An arginine stands out on a helix of dihydroneopterin aldolase from a Verrucomicrobiota bacterium, a positive charge among glutamates. Beside this helix run strands with small, mostly nonpolar residues, and together they form the site for a nanobody. Structures and outcomes here are all computed, so any statement about binding is a prediction from a modeled interface.

Target: MSELENDLIEIKGLGVASRMGVPDDERAVAQRLELDVWMWPERGFLGLGDELGGTVDYGAVAERCREVAGERERRLIETLAEEVAEVLLAGWRLRAVRVTVRKFILADCGSVAVTVERGAGSRESR

Starting nanobody: QVQLQESGGGLVQAGGSLRLSCAASGSTISNNFFGWYRQAPGKQREFVAISEGPTNQYAGSVKGRFTISRDNAKNTVYLQMNSLEPEDTAVYYCNVIDDHGNYWGQGTQVTVSA

A model of the two together, with the target as the first chain:
């Protein structure tokens, strides 16, 4: 059971447009961020019968991520990562999700990134 | 090198409509993010709309009145502006975001008279 339920769907390098940053002038104009998304579906891939209905539509996930990133201003990439994780857990049947948000602000490095990992039960248990 | 040319601005009475166009050259628009921004005299440049492929986002002040769209075959982005108000008066700028940076057009003046 657990080994088959560790099947993973991965979206890497998803470009999104986001009005993001603590400084007002940085946040005023959208910038390109990148998301990585790992999804552990409640149901593994065995027994899908080559049908979309039993699995996660990763095209729809990508579209939803872009919508979340662009729908409002945010100061912190941590906030975007948390909200994407929350939205994905609410919108699809997932046991867990991991979301990385990459920002390309520092001249002397490739990126600054934050990563959150959330499970469906952790959101509801306190 | 990406170049952007806005057109369609002008003078219109309150309640009227305009359609702005932004023709792109030097790159295709199909895989990029496109946006419209505006700047009134003495104010900061303000977000108006952005196209994210199948979804679009709008500033609250223009939602329901403005529509961004794109025509990939013509490599052109549009902003349909309906129910214009005097507060919409500004220079409107087209923006493209790709892997390499942000690109801006020269701007087109929109003036809405009472």
């Amino acid at each position: 059971m657990s080994e088959l339920e560790n099947d993973l769907i991965e979206i890497k390098g998803l470009g999104v447009a986001s009005r993001m940053g603590v400084p007002d002038d940085e946040r005023a104009v959208a910038q390109r961020l990148e998301l990585d998304v790992w999804m552990w579906p409640e149901r593994g891939f065995l027994g899908l019968g080559d049908e979309l209905g039993g699995t996660v539509d990763y095209g729809a996930v990508a579209e939803r991520c872009r919508e979340v990133a662009g729908e409002r201003e945010r100061r912190l990439i941590e906030t975007l990562a948390e909200e994407v994780a929350e939205v994905l857990l609410a919108g699809w049947r997932l046991r867990a999700v991991r979301v990385t948000v990459r920002k390309f602000i520092l001249a002397d490095c490739g990126s600054v990134a934050v990563t959150v990992e959330r499970g469906a039960g952790s959101r509801e248990s306190r | 090198q990406v170049q952007l040319q806005e057109s369609g601005g002008g003078l219109v009475q309150a309640g009227g409509s305009l359609r702005l166009s932004c023709a792109a050259s030097g790159s295709t628009i199909s895989n990029n993010f496109f946006g419209w921004y505006r700047q009134a005299p003495g104010k900061q440049r303000e977000f108006v709309a952005i196209s994210e492929g199948p979804t679009n986002q709008y500033a609250g002040s223009v939602k329901g009145r403005f529509t961004i769209s794109r025509d990939n075959a013509k490599n052109t982005v549009y902003l349909q502006m309906n129910s214009l108000e005097p507060e919409d008066t500004a220079v409107y700028y087209c923006n493209v975001i790709d892997d390499h940076g942000n690109y801006w057009g020269q701007g087109t003046q929109v003036t809405v008279s009472a």

Numbering runs sequentially along each chain, without an antibody scheme. The target's helix carries that arginine, R66, along with E63, E67, G70 and E71. Its strands supply G15, V16, A17, Q31, R32 and E34, and its loops R19, V29 and A30.

The nanobody reaches the strands with CDR1 and CDR3, and the helix with CDR2. In its framework, Y37 and W104 rest on target V29, Y37 hydrogen-bonds to the A30 backbone, and F47 lies against R19. Replacements are always in the nanobody, and each design is built on and compared with the best design so far.

## Design 1: E52H/T55H

Both positions are in CDR2, where E52 only grazes target A17, R66, E67 and G70, and T55 rests on E63. The design ranks lower than the start. H52 lies against R66, but H55 scarcely reaches the helix and nanobody P54 loses E63. The rings may unsettle the loop's fit.

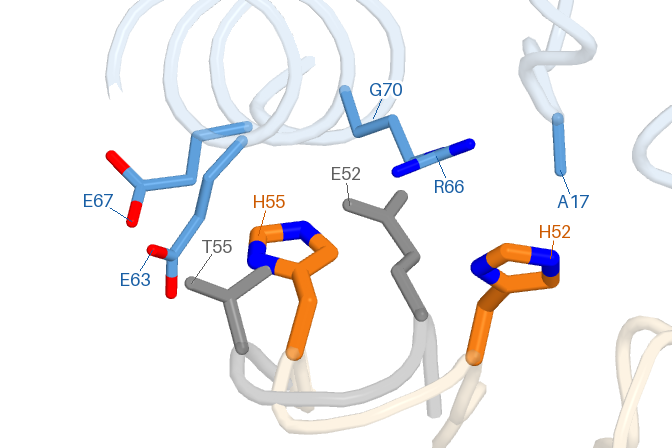
E52H/T55H near target A17, E63, R66 and E67, with old side chains gray, new ones orange and target residues blue. Each close-up shows one of several predicted models, with close polar atoms joined by dashes; the text goes by what most predictions agree on, which may be fewer bonds.

## Design 2: F33W/E52N

F33, in CDR1, covers target G15, V16 and A17, while E52 makes only glancing contact. Replacing them is expected to hurt badly. The model cannot place this nanobody with confidence. Tryptophan may be too large for a ring position so close to the strand.

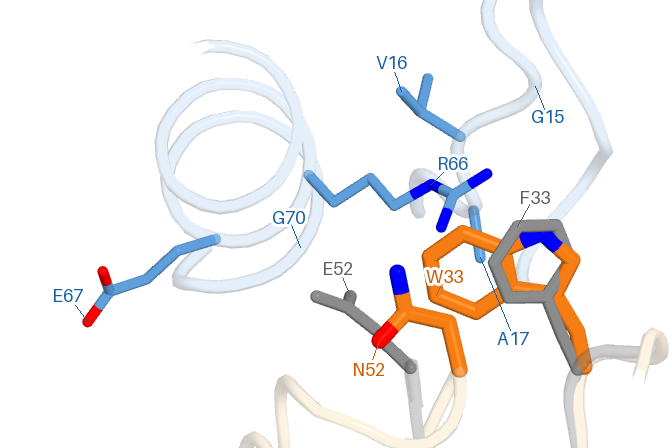
F33W/E52N laid onto the earlier pose, near target G15, V16, A17 and R66.

## Design 3: T55K/Q57K

In CDR2, T55 touches target E63, and Q57 hydrogen-bonds to the E67 backbone while lying over G70 and E71. The double lysine ranks far lower, with no reliable pose. Lysines look suited to an acidic helix, but charge evidently does not make up for the original fit.

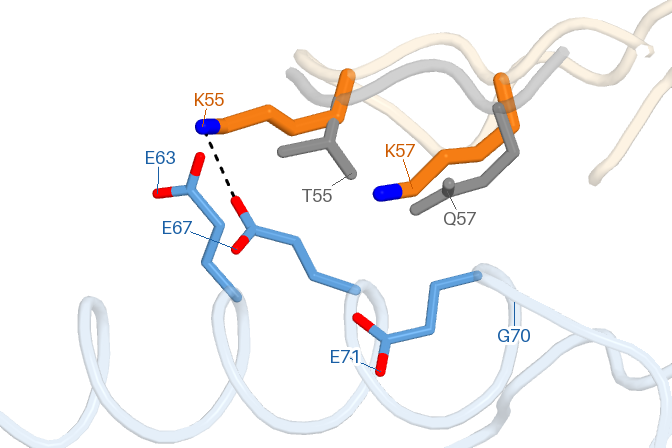
T55K/Q57K beside target E63, E67, G70 and E71.

## Design 4: F33W/E52S

Tryptophan again replaces the ring over target G15 to A17, now with serine at the lightly engaged position 52. The ranking falls steeply, and no convincing complex emerges. If W33 crowds the strand, a smaller neighbor does not relieve it.

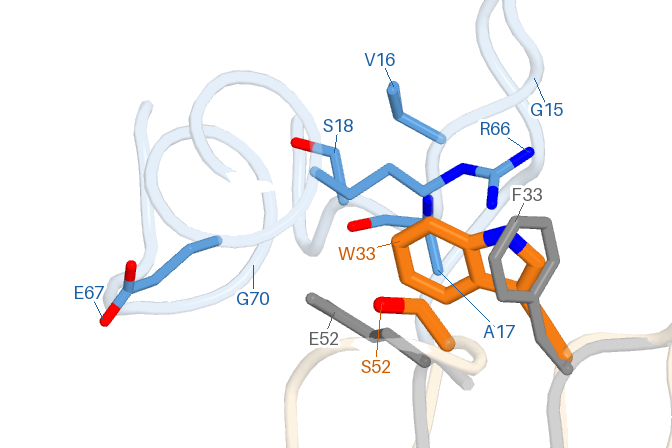
F33W/E52S overlaid on the earlier pose, near target G15 to S18 and R66.

## Design 5: F33V/E52N

Here the side chain covering target G15 to A17 shrinks, and the marginal E52 becomes an amide. This design ranks much lower. V33 reaches only A17, N52 meets R66, and T55 loses E63. Valine probably lacks the breadth to cover the strand.

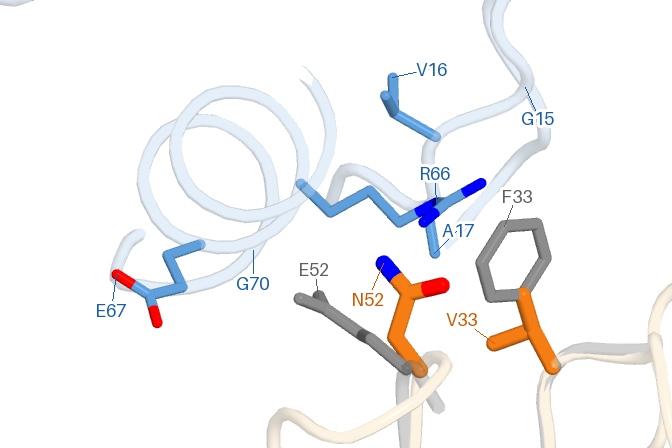
F33V/E52N with target G15, V16, A17 and R66.

## Design 6: P54G/Q57D

P54, in CDR2, sits against target E63, and Q57 bonds to the E67 backbone. The pair is expected to hurt severely and leaves the pose uncertain. Glycine may loosen the loop, while aspartate is shorter than glutamine and brings negative charge toward glutamates.

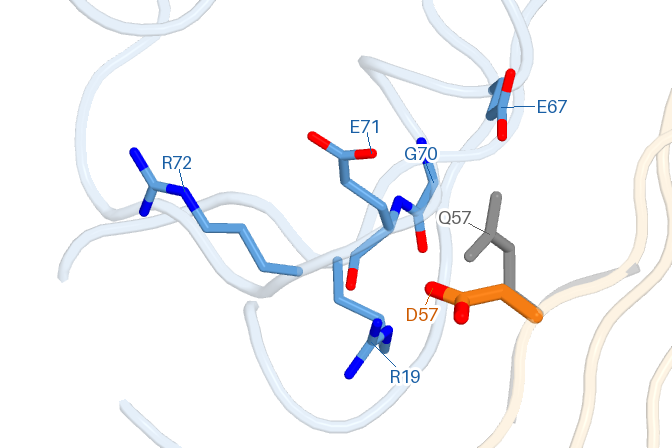
Q57D placed on the earlier pose, near target R19, E67, G70 and E71.

## Design 7: F33D/E52W

An acid replaces the ring on target G15 to A17, and a large ring replaces the barely engaged E52. The result ranks far below the start, without a dependable pose. Burying aspartate against a nonpolar patch is probably costly, and W52 may add crowding.

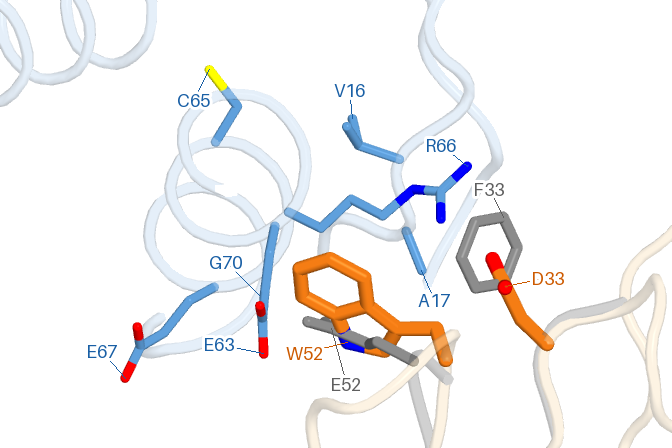
F33D/E52W superimposed on the earlier pose, near target V16, A17, R66 and E67.

## Design 8: P54Y/T55R

Both original residues lean on target E63. With these larger replacements, the design ranks lower. Y54 touches E63 and R66, and R55 forms a salt bridge with E67. These attractive contacts do not explain the decline, though confining a flexible arginine at an exposed surface may gain little.

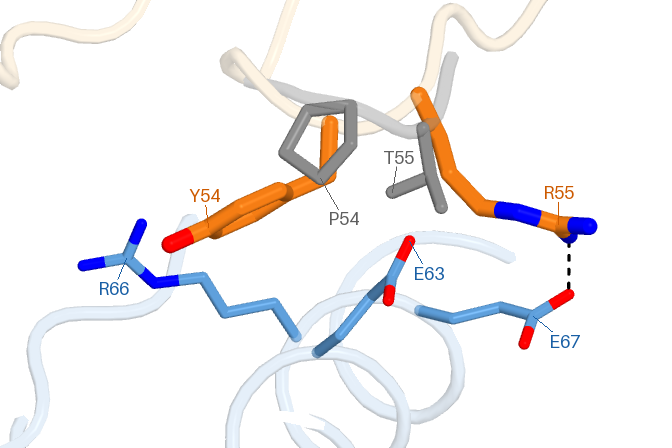
P54Y/T55R against target E63, R66 and E67.

## Design 9: I97R/N102M

In CDR3, I97 lies on target A30 and R32, while N102 brushes V29 and A30. A large drop in rank follows, and the model settles on no trustworthy pose. R97 would put a long, positive side chain next to R32, a plausible source of trouble.

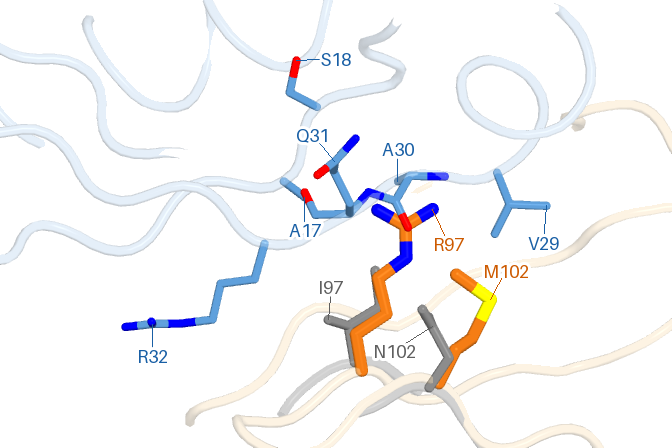
I97R/N102M laid onto the earlier pose, near target V29, A30, Q31 and R32.

## Design 10: F33W/P54G

This design alters the ring on target G15 to A17 and the proline against E63. It ranks far lower and cannot be placed reliably. W33 has now fared poorly with different partners, which suggests a size limit without isolating it.

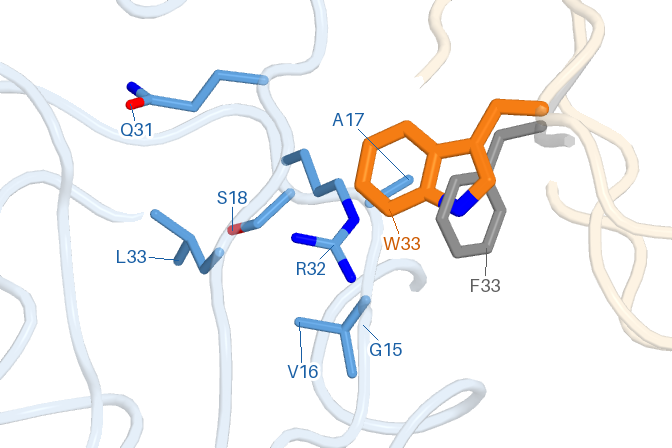
F33W overlaid on the earlier pose, near target G15 to S18 and Q31 to L33.

## Design 11: Q57T/I97W

Q57 reaches the target's E67 backbone, and I97 sits on A30 and R32. These replacements are expected to hurt greatly, and no clear pose results. Threonine may fall short of the helix, and tryptophan may overfill the space by the strand.

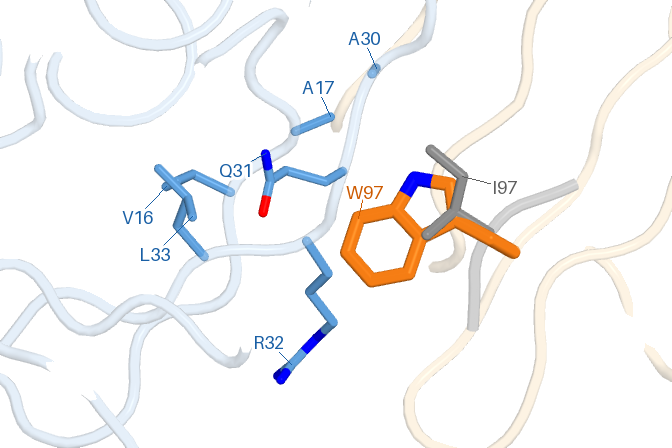
I97W placed on the earlier pose, near target A17, A30, Q31 and R32.

## Design 12: P54S/D98G

P54 rests on target E63, and D98, in CDR3, barely meets R32. The design ranks higher and becomes the best design so far, so both replacements carry forward.

S54 and G98 hardly touch the target, and the gains appear elsewhere. Nanobody E52 now lies on A17 and hydrogen-bonds to its backbone, while its own backbone bonds to R66. Q57 gives up E71. Added loop freedom may let CDR2 settle differently, though neither replacement can be credited alone.

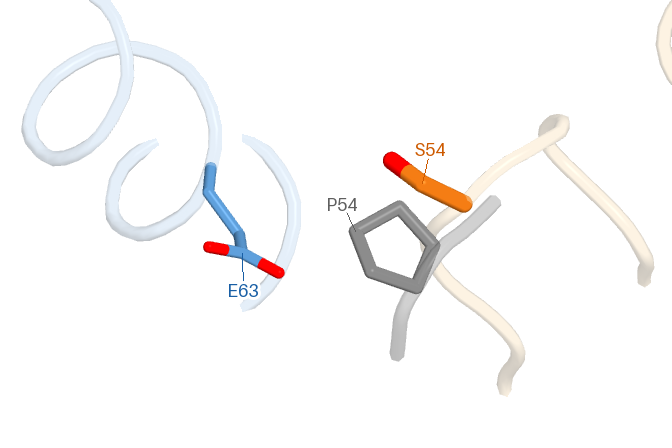
P54S beside target E63.

## Design 13: T55Y/Q57D

T55 now contacts target R66, while Q57 bonds to the A17 backbone and covers G70. The new pair ranks much lower. Y55 lies on E67 and G70, and D57 forms a salt bridge with R19, but E52 loses its hydrogen bonds to A17 and R66. The new contacts seem to come at the expense of better ones.

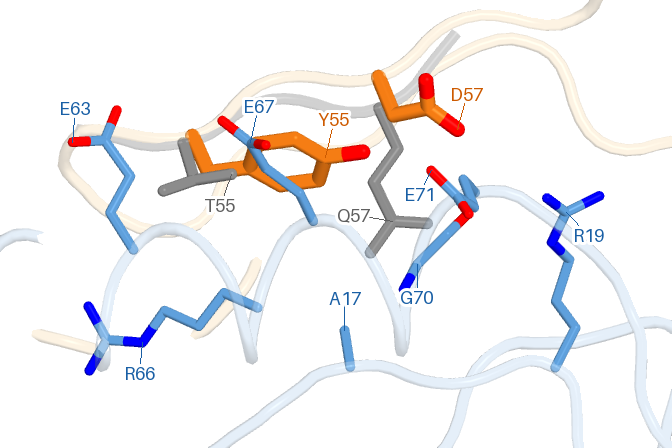
T55Y/Q57D with target A17, R19, R66, E67 and G70.

## Design 14: E52F/Q57Y

Both original side chains hydrogen-bond to the target's A17 backbone, and E52 also engages R66. Aromatics here are expected to hurt considerably. F52 rests on R66, and Y57 bonds to the R66 backbone while lying along the helix. Neither holds A17, which probably matters more than the added surface.

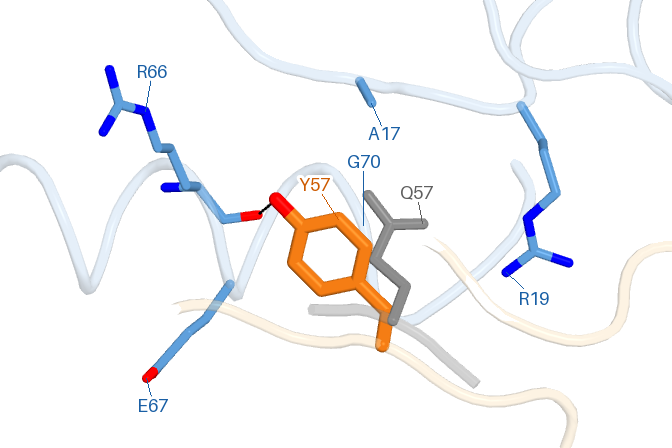
Q57Y near target A17, R19, R66, E67 and G70.

## Design 15: E52W/H100M

E52 links target A17 and R66, whereas H100, in CDR3, has no lasting contact. The design ranks far lower. W52 keeps only its packing against R66, Q57 shifts its bond from A17 to E67, and M100 stays unengaged. The lost hydrogen bonds at position 52 are the likelier cause.

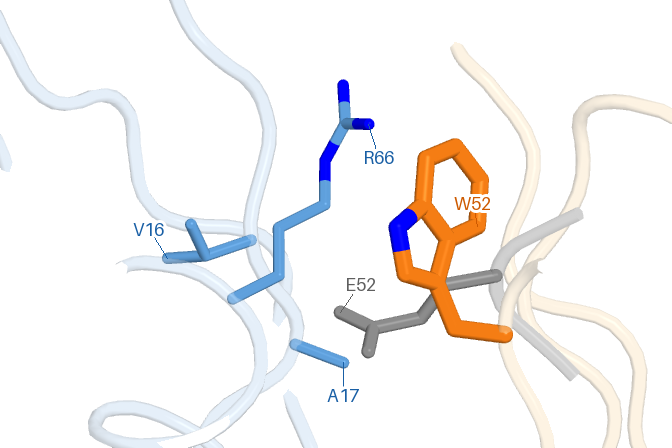
E52W with target V16, A17 and R66.

## Design 16: E52Q/D99R

E52 bonds to target A17 and R66, and D99, in CDR3, forms a salt bridge with R32. Together the replacements are expected to help, and both are kept in the new best design so far.

Q52 hydrogen-bonds to the backbones of both A17 and R66, while Q57 releases A17. Glutamine has glutamate's reach but can donate hydrogen bonds as well as accept them, which likely suits backbone partners. R99 pairs with E34, despite the like charge of R32 nearby. The two contributions cannot be separated.

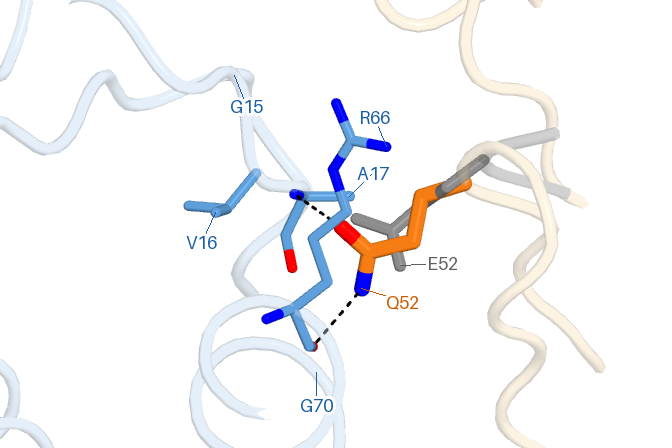
E52Q among target G15, V16, A17, R66 and G70.

## Design 17: T55V/I97V

T55 lies against target R66 and E67, and I97 against A30, Q31 and R32. The double valine ranks higher and is carried forward as the best design so far.

V55 extends its contact to E63, and V97 keeps the same partners with a smaller side chain. Nanobody I50 now meets A17, and Q57 rests on E67 and bonds to its backbone. Valine has threonine's shape without the hydroxyl, so it may suit the aliphatic stems of the helix's charged residues.

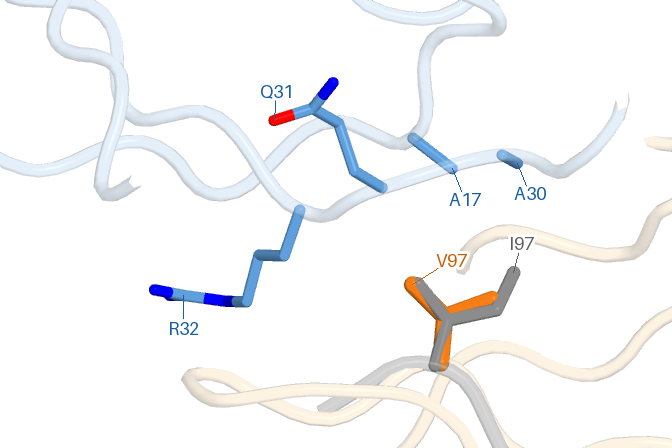
I97V near target A17, A30, Q31 and R32.

## Design 18: F33Q/N102Q

F33 now touches target R66 as well as G15 to A17, and N102 hydrogen-bonds to the A30 backbone. This design ranks much lower. Q102 preserves that bond, but Q33 reaches only A17, V55 loses R66 and V97 loses A30. Removing the ring probably takes support from the surrounding interface.

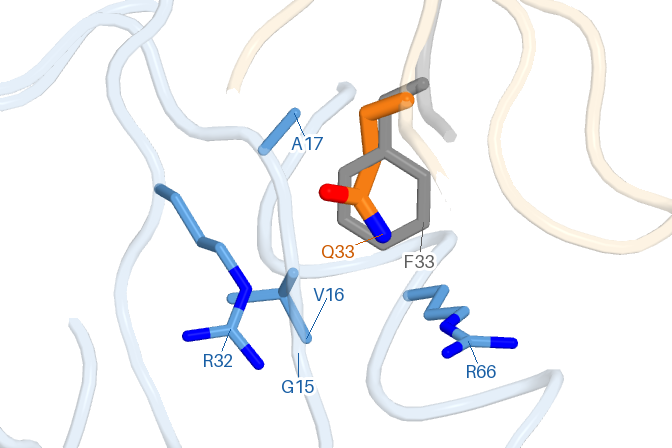
F33Q with target G15, V16, A17, R32 and R66.

## What the target favors

Design 17 is the overall best, combining E52Q/P54S/T55V/I97V/D98G/D99R. It ranks far higher than the start, and its interface is predicted with confidence.

Final nanobody: QVQLQESGGGLVQAGGSLRLSCAASGSTISNNFFGWYRQAPGKQREFVAISQGSVNQYAGSVKGRFTISRDNAKNTVYLQMNSLEPEDTAVYYCNVVGRHGNYWGQGTQVTVSA

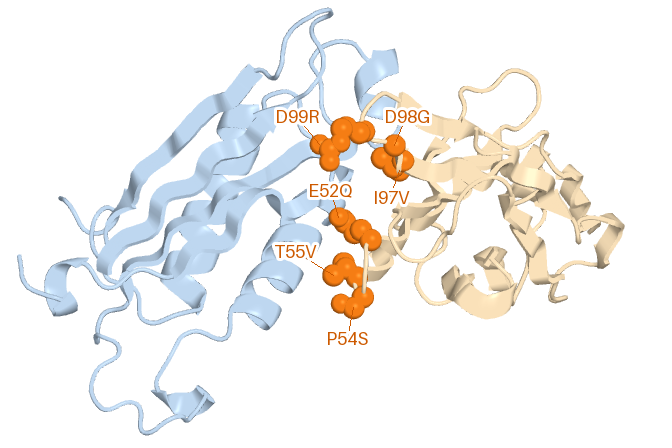
The final complex, with the target pale blue, the nanobody pale orange and side chains that differ from the start as orange spheres.

The predictions favor phenylalanine at nanobody position 33, spread over target G15 to A17 and touching R66. They also favor glutamines at 52 and 57, bonding to the backbone at A17, R66 and E67. Compact side chains suit the flanks: S54 hydrogen-bonds to E63, V55 lies along the helix, and V97 covers A30 to R32. In CDR3, R99 pairs with E34 and N102 bonds to the A30 backbone, while framework Y37, F47 and W104 hold the target's loops.

Because every replacement came in a pair, these preferences are inferences. The predictions argue against replacing F33 or Q57, placing rings at 52 or 55, and enlarging 97. They also discourage adding positive charge to CDR2 merely because the helix is acidic, as close fit and backbone hydrogen bonds appear to count for more.